# Fitting a minibinder to a protease inhibitor I42 family protein

This site posed a problem of mixed chemistry. Nonpolar methionine, proline and tryptophan side chains lay among glycines, hydroxyl groups and charged residues, so a binder had to cover the greasy parts without stripping water from polar groups that then had no partner. The target was a protease inhibitor I42 family protein from a Chitinophagaceae bacterium, possibly just one domain of it, and the binder was a helical miniprotein of 69 residues.

Target sequence: MKQLILLLAFYSCGTTSSNDSTQDSLVVKVGKQLDIKLEAVMGTGYSWALEDSSFTNYLSIDTSFVMSKPQEKEGAKENQVFRFTGLAKGVVTIHFLYRRPWEKDKEPADKKTFTITIE

Starting binder: LYENLAMTYYRKAKKTKNPEDRKNYLKGFFYLYKEAKKVGVSQELKDKFDDLVETFGDEAEKYVRLFLQ

Folding the sequences together gives this model.
Amino acid sequence: MKQLILLLAFYSCGTTSSNDSTQDSLVVKVGKQLDIKLEAVMGTGYSWALEDSSFTNYLSIDTSFVMSKPQEKEGAKENQVFRFTGLAKGVVTIHFLYRRPWEKDKEPADKKTFTITIE
Amino acid sequence: LYENLAMTYYRKAKKTKNPEDRKNYLKGFFYLYKEAKKVGVSQELKDKFDDLVETFGDEAEKYVRLFLQ
Repeated sequence: MKQLILLLAFYSCGTTSSNDSTQDSLVVKVGKQLDIKLEAVMGTGYSWALEDSSFTNYLSIDTSFVMSKPQEKEGAKENQVFRFTGLAKGVVTIHFLYRRPWEKDKEPADKKTFTITIE
Repeated sequence: LYENLAMTYYRKAKKTKNPEDRKNYLKGFFYLYKEAKKVGVSQELKDKFDDLVETFGDEAEKYVRLFLQ
């Protein structure tokens, strides 16, 4: 884990990094696929889901699936994979929420944002 | 992608041997099935619904009543 608490004066300690506001930047060409992998422990009932569909003029969401290692292990961490295809040049933001689907009135336990440049 | 996530919960419910995990997977499936019904569900998802009810009996019926009344 990177440093948790930082001020301007702590350059060797760097800045705080948090999942709430961290953006990952990814690039995909028009016509090419992009996989976004997110870790989940689905035995707790939690899973990642897209917050909205605001990106669909620029990216198609083709499918999603789960990868486990090994698939027979229970309670292990797994990757949810969301597979996109670039449709049009531009820059869009994709927002994911980590929650139990039936608890939609509760704050999600985590959020993740990706900035995608389609070239 | 309600159906893709529902299918994931289905597979995990069928595979797990942990009762607490199965409870969460069943809840996830039946809740997402309710959401998918608002826009229409595939025959594949309907078949999986029936399979869970047949396989898990009263445990599955509890969540059917909870979410799908």

All structures were computed, and each effect on binding was judged from a model's score for the interface, with nothing measured.

## 1. L1->M and Y9->F

With L1->M and Y9->F together, predicted affinity rose over the starting design. At the binder's N-terminus, methionine kept leucine's contacts with target I61 and S64 but lost F82. In helix 1, phenylalanine still lay against target M42, S47 and P101, giving up tyrosine's hydrogen bonds to S47 and the G45 backbone. Binder N4 also lost its hydrogen bonds to target T63 and S64.

The hydroxyl may not have repaid the cost of burying it, but neither replacement could be credited alone. Both were carried forward in the best design so far.

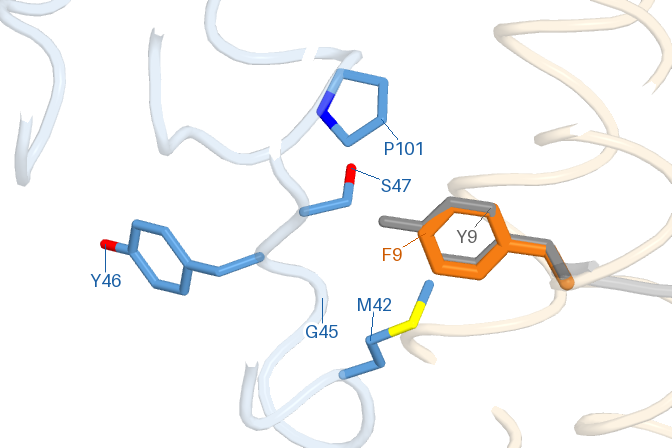
Y9->F beside target M42, G45, S47 and P101, with the old side chain gray, the new one orange and target residues blue. Throughout, dashed lines are the polar contacts of just the one model drawn; some don't hold up in repeat predictions, and the text doesn't count them.

## 2. G28->F

Predicted affinity fell with G28->F. In helix 2, glycine had only grazed target W102, whereas phenylalanine reached M42, G45, S47, P101 and W102. However, the binder shifted, and its M1, L5 and T8 lost their contacts with target I61, S47 and M42, respectively. The ring probably wedged into space too tight for it, gaining local contact at the expense of helix 1.

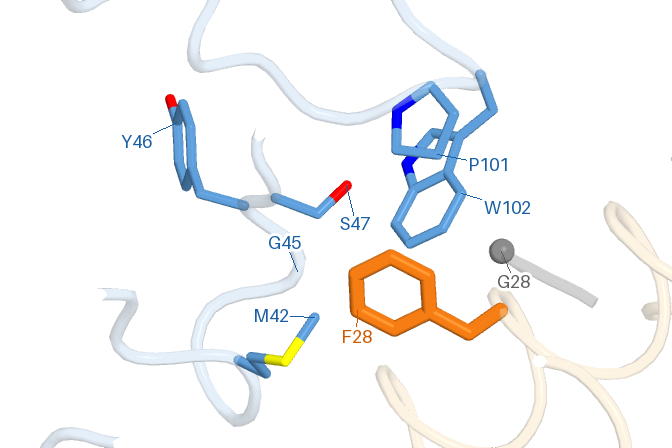
G28->F with target M42, G45, S47, P101 and W102.

## 3. F67->E

The F67->E variant was inferior by the score. Both side chains touched target W102 from helix 4, so the likely difference was the quality of that contact. Phenylalanine offered the indole a broad nonpolar surface, while glutamate brought a charge that is costly to shield from water.

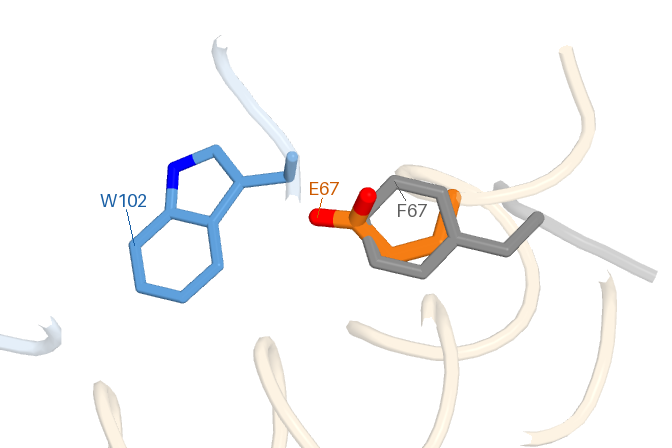
F67->E next to target W102.

## 4. K27->Q

K27->Q brought a steep fall in predicted affinity. Glutamine still met target W102 from helix 2, as lysine had, but the binder adopted a different pose. Lysine can lay its methylene chain along an indole and offer its positive charge to the ring. Glutamine, shorter and neutral, may have been unable to hold the same arrangement.

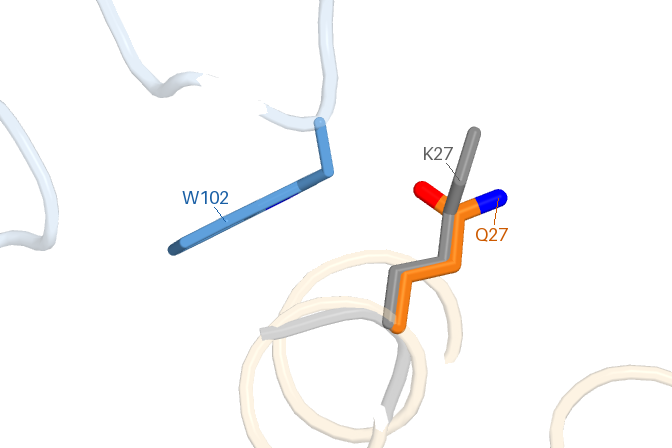
K27->Q near target W102, with the old binder laid onto the new pose.

## 5. F9->Y and Y31->H

Combining F9->Y with Y31->H lowered predicted affinity. The restored tyrosine regained its hydrogen bonds to target S47 and the G45 backbone. In helix 2, histidine kept Y31's contacts with target P101 and W102 and added a hydrogen bond to the P101 backbone, while binder E35 formed a salt bridge with target K104.

These extra polar contacts were not enough. Burying the hydroxyl or shrinking the ring at position 31 could each have been costly, and this variant did not separate them.

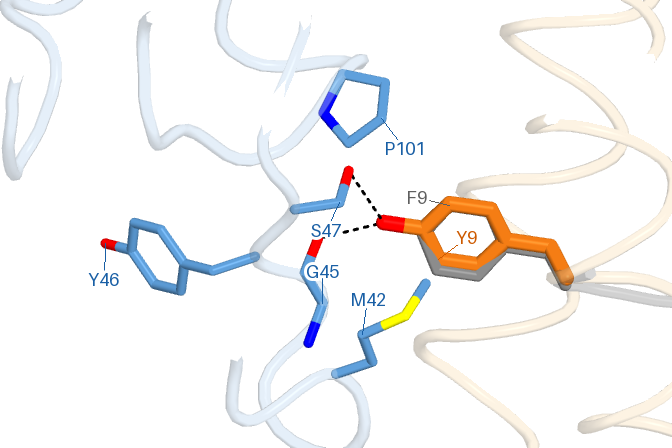
F9->Y among target M42, G45, S47 and P101.

## 6. Y25->W

Y25->W was far inferior by the score. Tryptophan stayed against target M42 and G43 but lacked the hydrogen bond that this helix 2 tyrosine had made to the G43 backbone. Although binder Y31 gained a hydrogen bond to the backbone of target P101, T8 and F9 both lost M42, and F9 also lost P101. This suggested that the larger ring disturbed how helix 1 sat on the target.

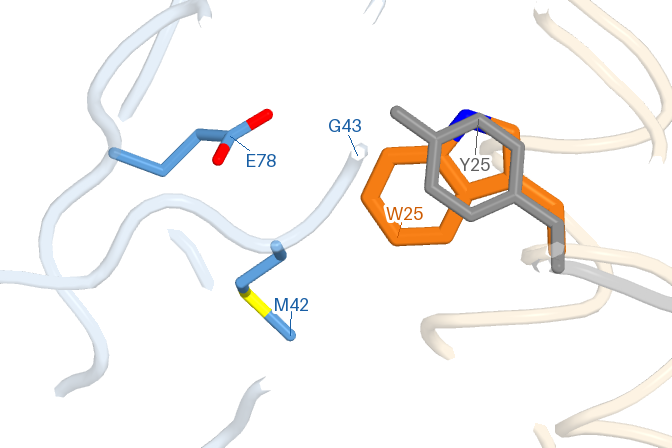
Y25->W with target M42, G43 and E78.

## 7. L5->Q and K27->Y

Predicted affinity dropped sharply for L5->Q with K27->Y. Leucine in helix 1 had rested on target S47, whereas glutamine only brushed A49 and P101. Tyrosine kept position 27 in contact with target W102. Binder E35 gained the salt bridge to K104, but M1, T8 and F9 came away from target I61, V66 and M42, respectively. Either the polar side chain at 5 or the loss of lysine could have loosened the fit.

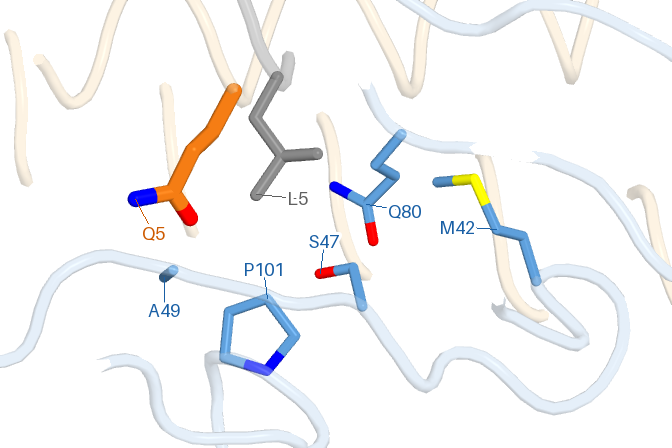
L5->Q with target M42, S47, A49, Q80 and P101.

## 8. K27->S

On its own, K27->S made predicted affinity fall a long way. The model could not place this variant reliably, so no new contacts could be read from it. Serine plausibly lacked the reach and charge that lysine had brought to target W102.

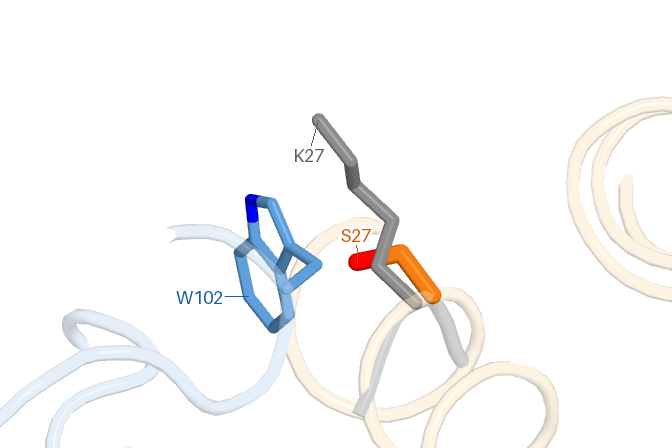
K27->S near target W102, with the variant laid onto the earlier design's pose.

## 9. K27->A

The score rated K27->A as greatly inferior. Alanine touched target W102, but with the binder docked differently. Since alanine favors helices, weaker helix formation was an unlikely cause, and the missing lysine side chain was the simpler explanation.

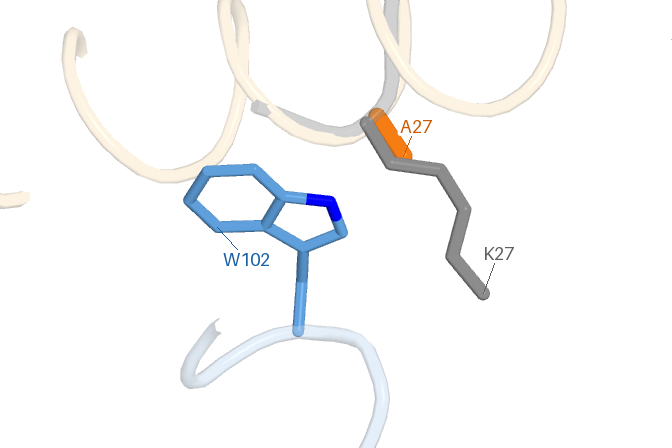
K27->A beside target W102, with the old binder laid onto the new pose.

## 10. Y25->W and Y31->F

Pairing Y25->W with Y31->F gave a large fall in predicted affinity. W25 again lacked the hydrogen bond to target G43, while F31 kept P101 and W102 and also reached K104. Binder N4 recovered its hydrogen bonds to target T63 and S64, and E35 paired with K104. Against that, binder T8 and K12 lost M42, and F9 lost P101.

The disturbance of helix 1 resembled that from Y25->W alone, making tryptophan the likely cause. Y31->F did not rescue it, and its own effect remained unknown.

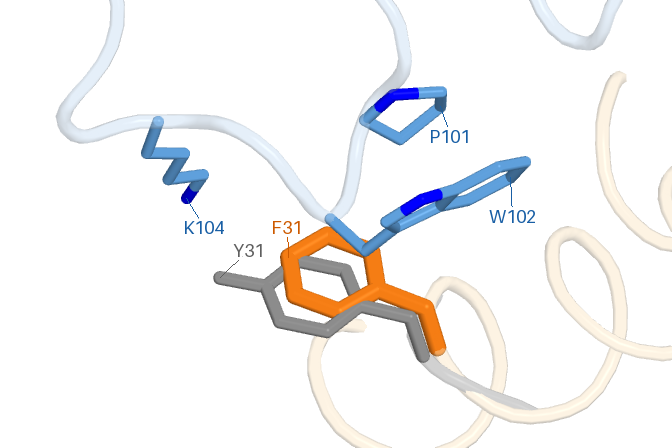
Y31->F against target P101, W102 and K104.

## 11. K27->W

K27->W also reduced predicted affinity severely. The new indole contacted target W102, but the binder moved from its earlier position. Small, neutral polar and aromatic side chains had now all fared badly here, so merely touching W102 was not sufficient. Lysine's combination of length, flexibility and charge seemed to matter.

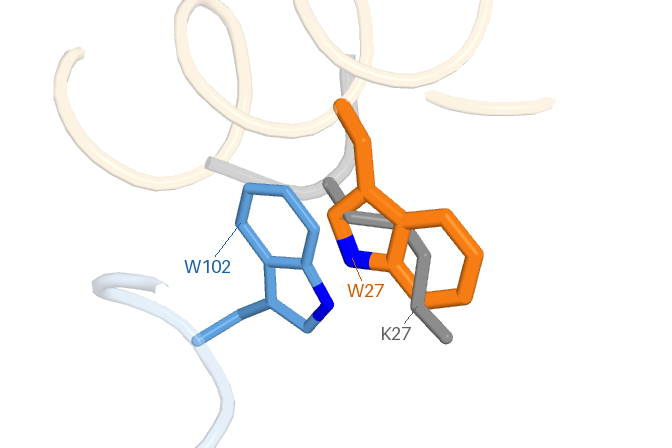
K27->W alongside target W102.

## 12. N4->S and L5->M

The variant with N4->S and L5->M, both in helix 1, was inferior by the score. Asparagine had only skimmed target T63 and S64, and serine made a hydrogen bond to S64. Methionine traded leucine's firm contact with target S47 for glancing ones with M42, S47, W48, S64 and Q80. Compact leucine may have fitted better than a flexible chain, though serine's lower helix propensity could also have contributed.

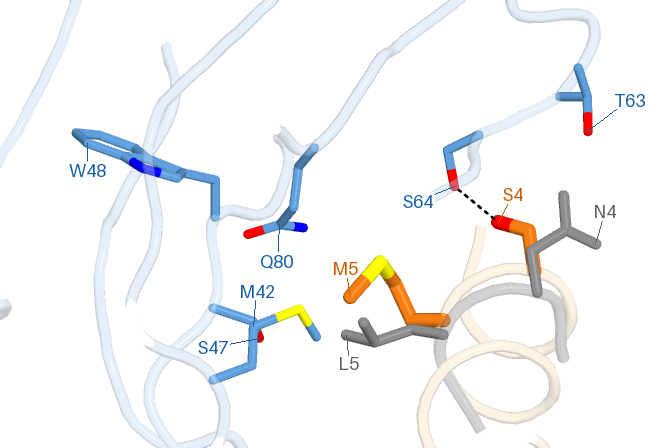
L5->M and N4->S with target M42, S47, W48, T63, S64 and Q80.

## 13. M1->Q and E20->D

M1->Q plus E20->D sent predicted affinity far down, and left no dependable pose. Methionine had lain against target I61 and S64, while E20 in helix 2 had scarcely reached G43. Glutamine made the terminus more polar, and aspartate is a poorer helix former than glutamate, but the contacts could not explain so large a fall.

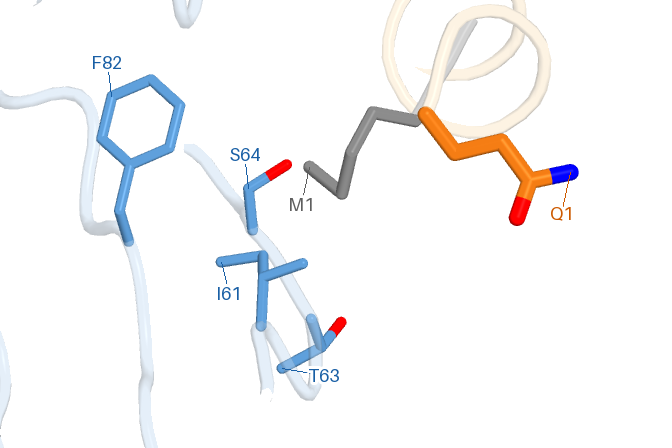
M1->Q near target I61, T63, S64 and F82, with the variant laid onto the earlier design's pose.

## 14. K27->V and L32->Y

K27->V with L32->Y proved much inferior by the score, and the binder's placement was uncertain. These helix 2 positions had covered target W102 and P101, respectively. Given the other results at 27, losing lysine could have sufficed, so little could be concluded about tyrosine at 32.

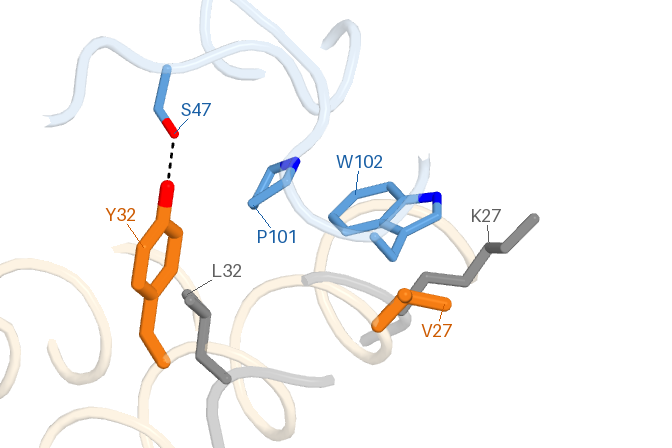
L32->Y and K27->V with target S47, P101 and W102.

## 15. M1->V

Predicted affinity declined with M1->V. Methionine had contacted both I61 and S64 on the target, but valine made only a faint contact with I61. It was still hydrophobic, so its shorter, branched shape was the probable limitation.

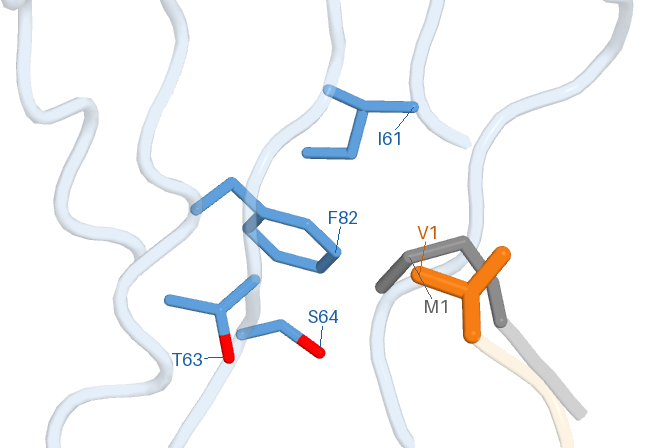
M1->V with target I61, T63, S64 and F82.

## 16. L5->R and F67->Y

Together, L5->R and F67->Y caused a major fall in predicted affinity, with no trustworthy pose to inspect. Leucine had sat on target S47 and phenylalanine on W102. Both replacements put polar groups where hydrocarbon had been. Arginine was the more drastic change, but its share of the loss was not isolated.

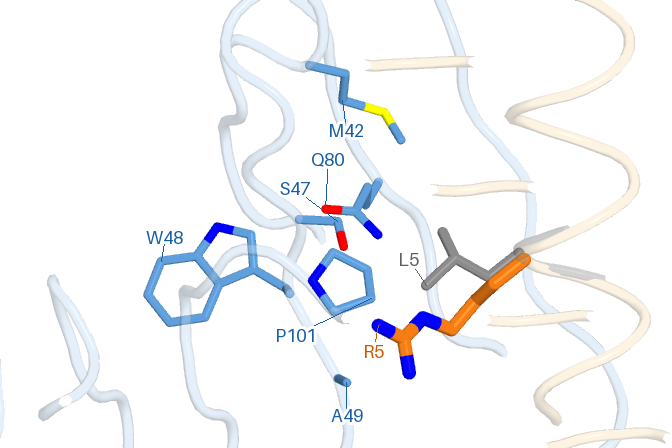
L5->R near target M42, S47, W48 and P101, with the variant laid onto the earlier design's pose.

## 17. D21->R

D21->R raised predicted affinity. Aspartate in helix 2 had contacted only target G43. Arginine kept that contact and extended to loop residues E74 and G75, making both a salt bridge and a backbone hydrogen bond with E74. Binder T16 gained a hydrogen bond to E74 as well, and Y25 switched its hydrogen bond from the G43 backbone to E74.

Exchanging a short acid for a long base probably suited this acidic loop and helped gather several donors around it. The replacement was kept.

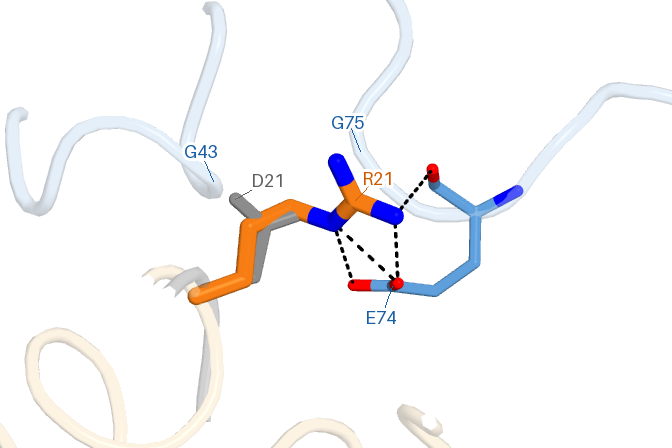
D21->R with target G43, E74 and G75.

## The resulting design

The best design overall carried L1->M, Y9->F and D21->R. It was far superior to the start by the score, and its interface was predicted with confidence.

Final binder: MYENLAMTFYRKAKKTKNPERRKNYLKGFFYLYKEAKKVGVSQELKDKFDDLVETFGDEAEKYVRLFLQ

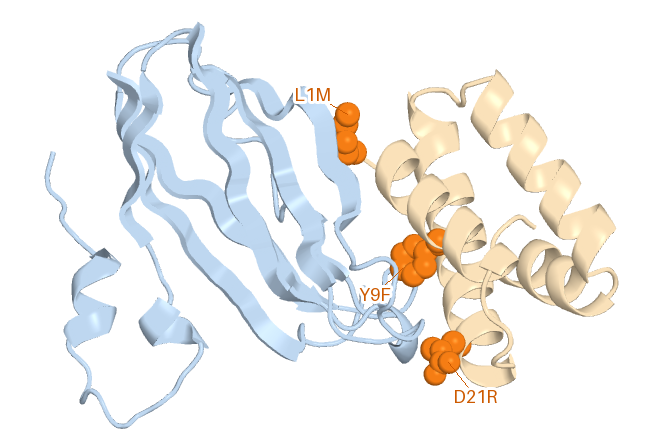
The whole final complex, with the target pale blue, the binder pale orange and side chains that differ from the start as orange spheres.

## What this target wanted from a binder

The predictions favored a close-fitting, largely nonpolar center. Binder L5, T8 and F9 covered target S47, M42, V66 and P101, while N24 and Y25 met the stretch from M42 to G45 with packing and, for N24, hydrogen bonds to its backbone. K27, Y31, L32 and F67 enclosed target P101 and W102. Lysine at 27 looked especially hard to replace, and phenylalanine was preferred to glutamate at 67. Support for F9 and L5 came only from paired replacements. Methionine beat valine at position 1, although it was not among the final interface contacts.

Around that center, the predictions favored complementary charge: binder R21 with target E74, supported by T16 and Y25, along with K12 to target E78 and E35 to target K104. They argued against bulky rings at 28, tryptophan at 25 and any of the tested substitutes for K27. Added hydrogen bonds or local contacts did not pay off when helix 1 lost its seat on the target.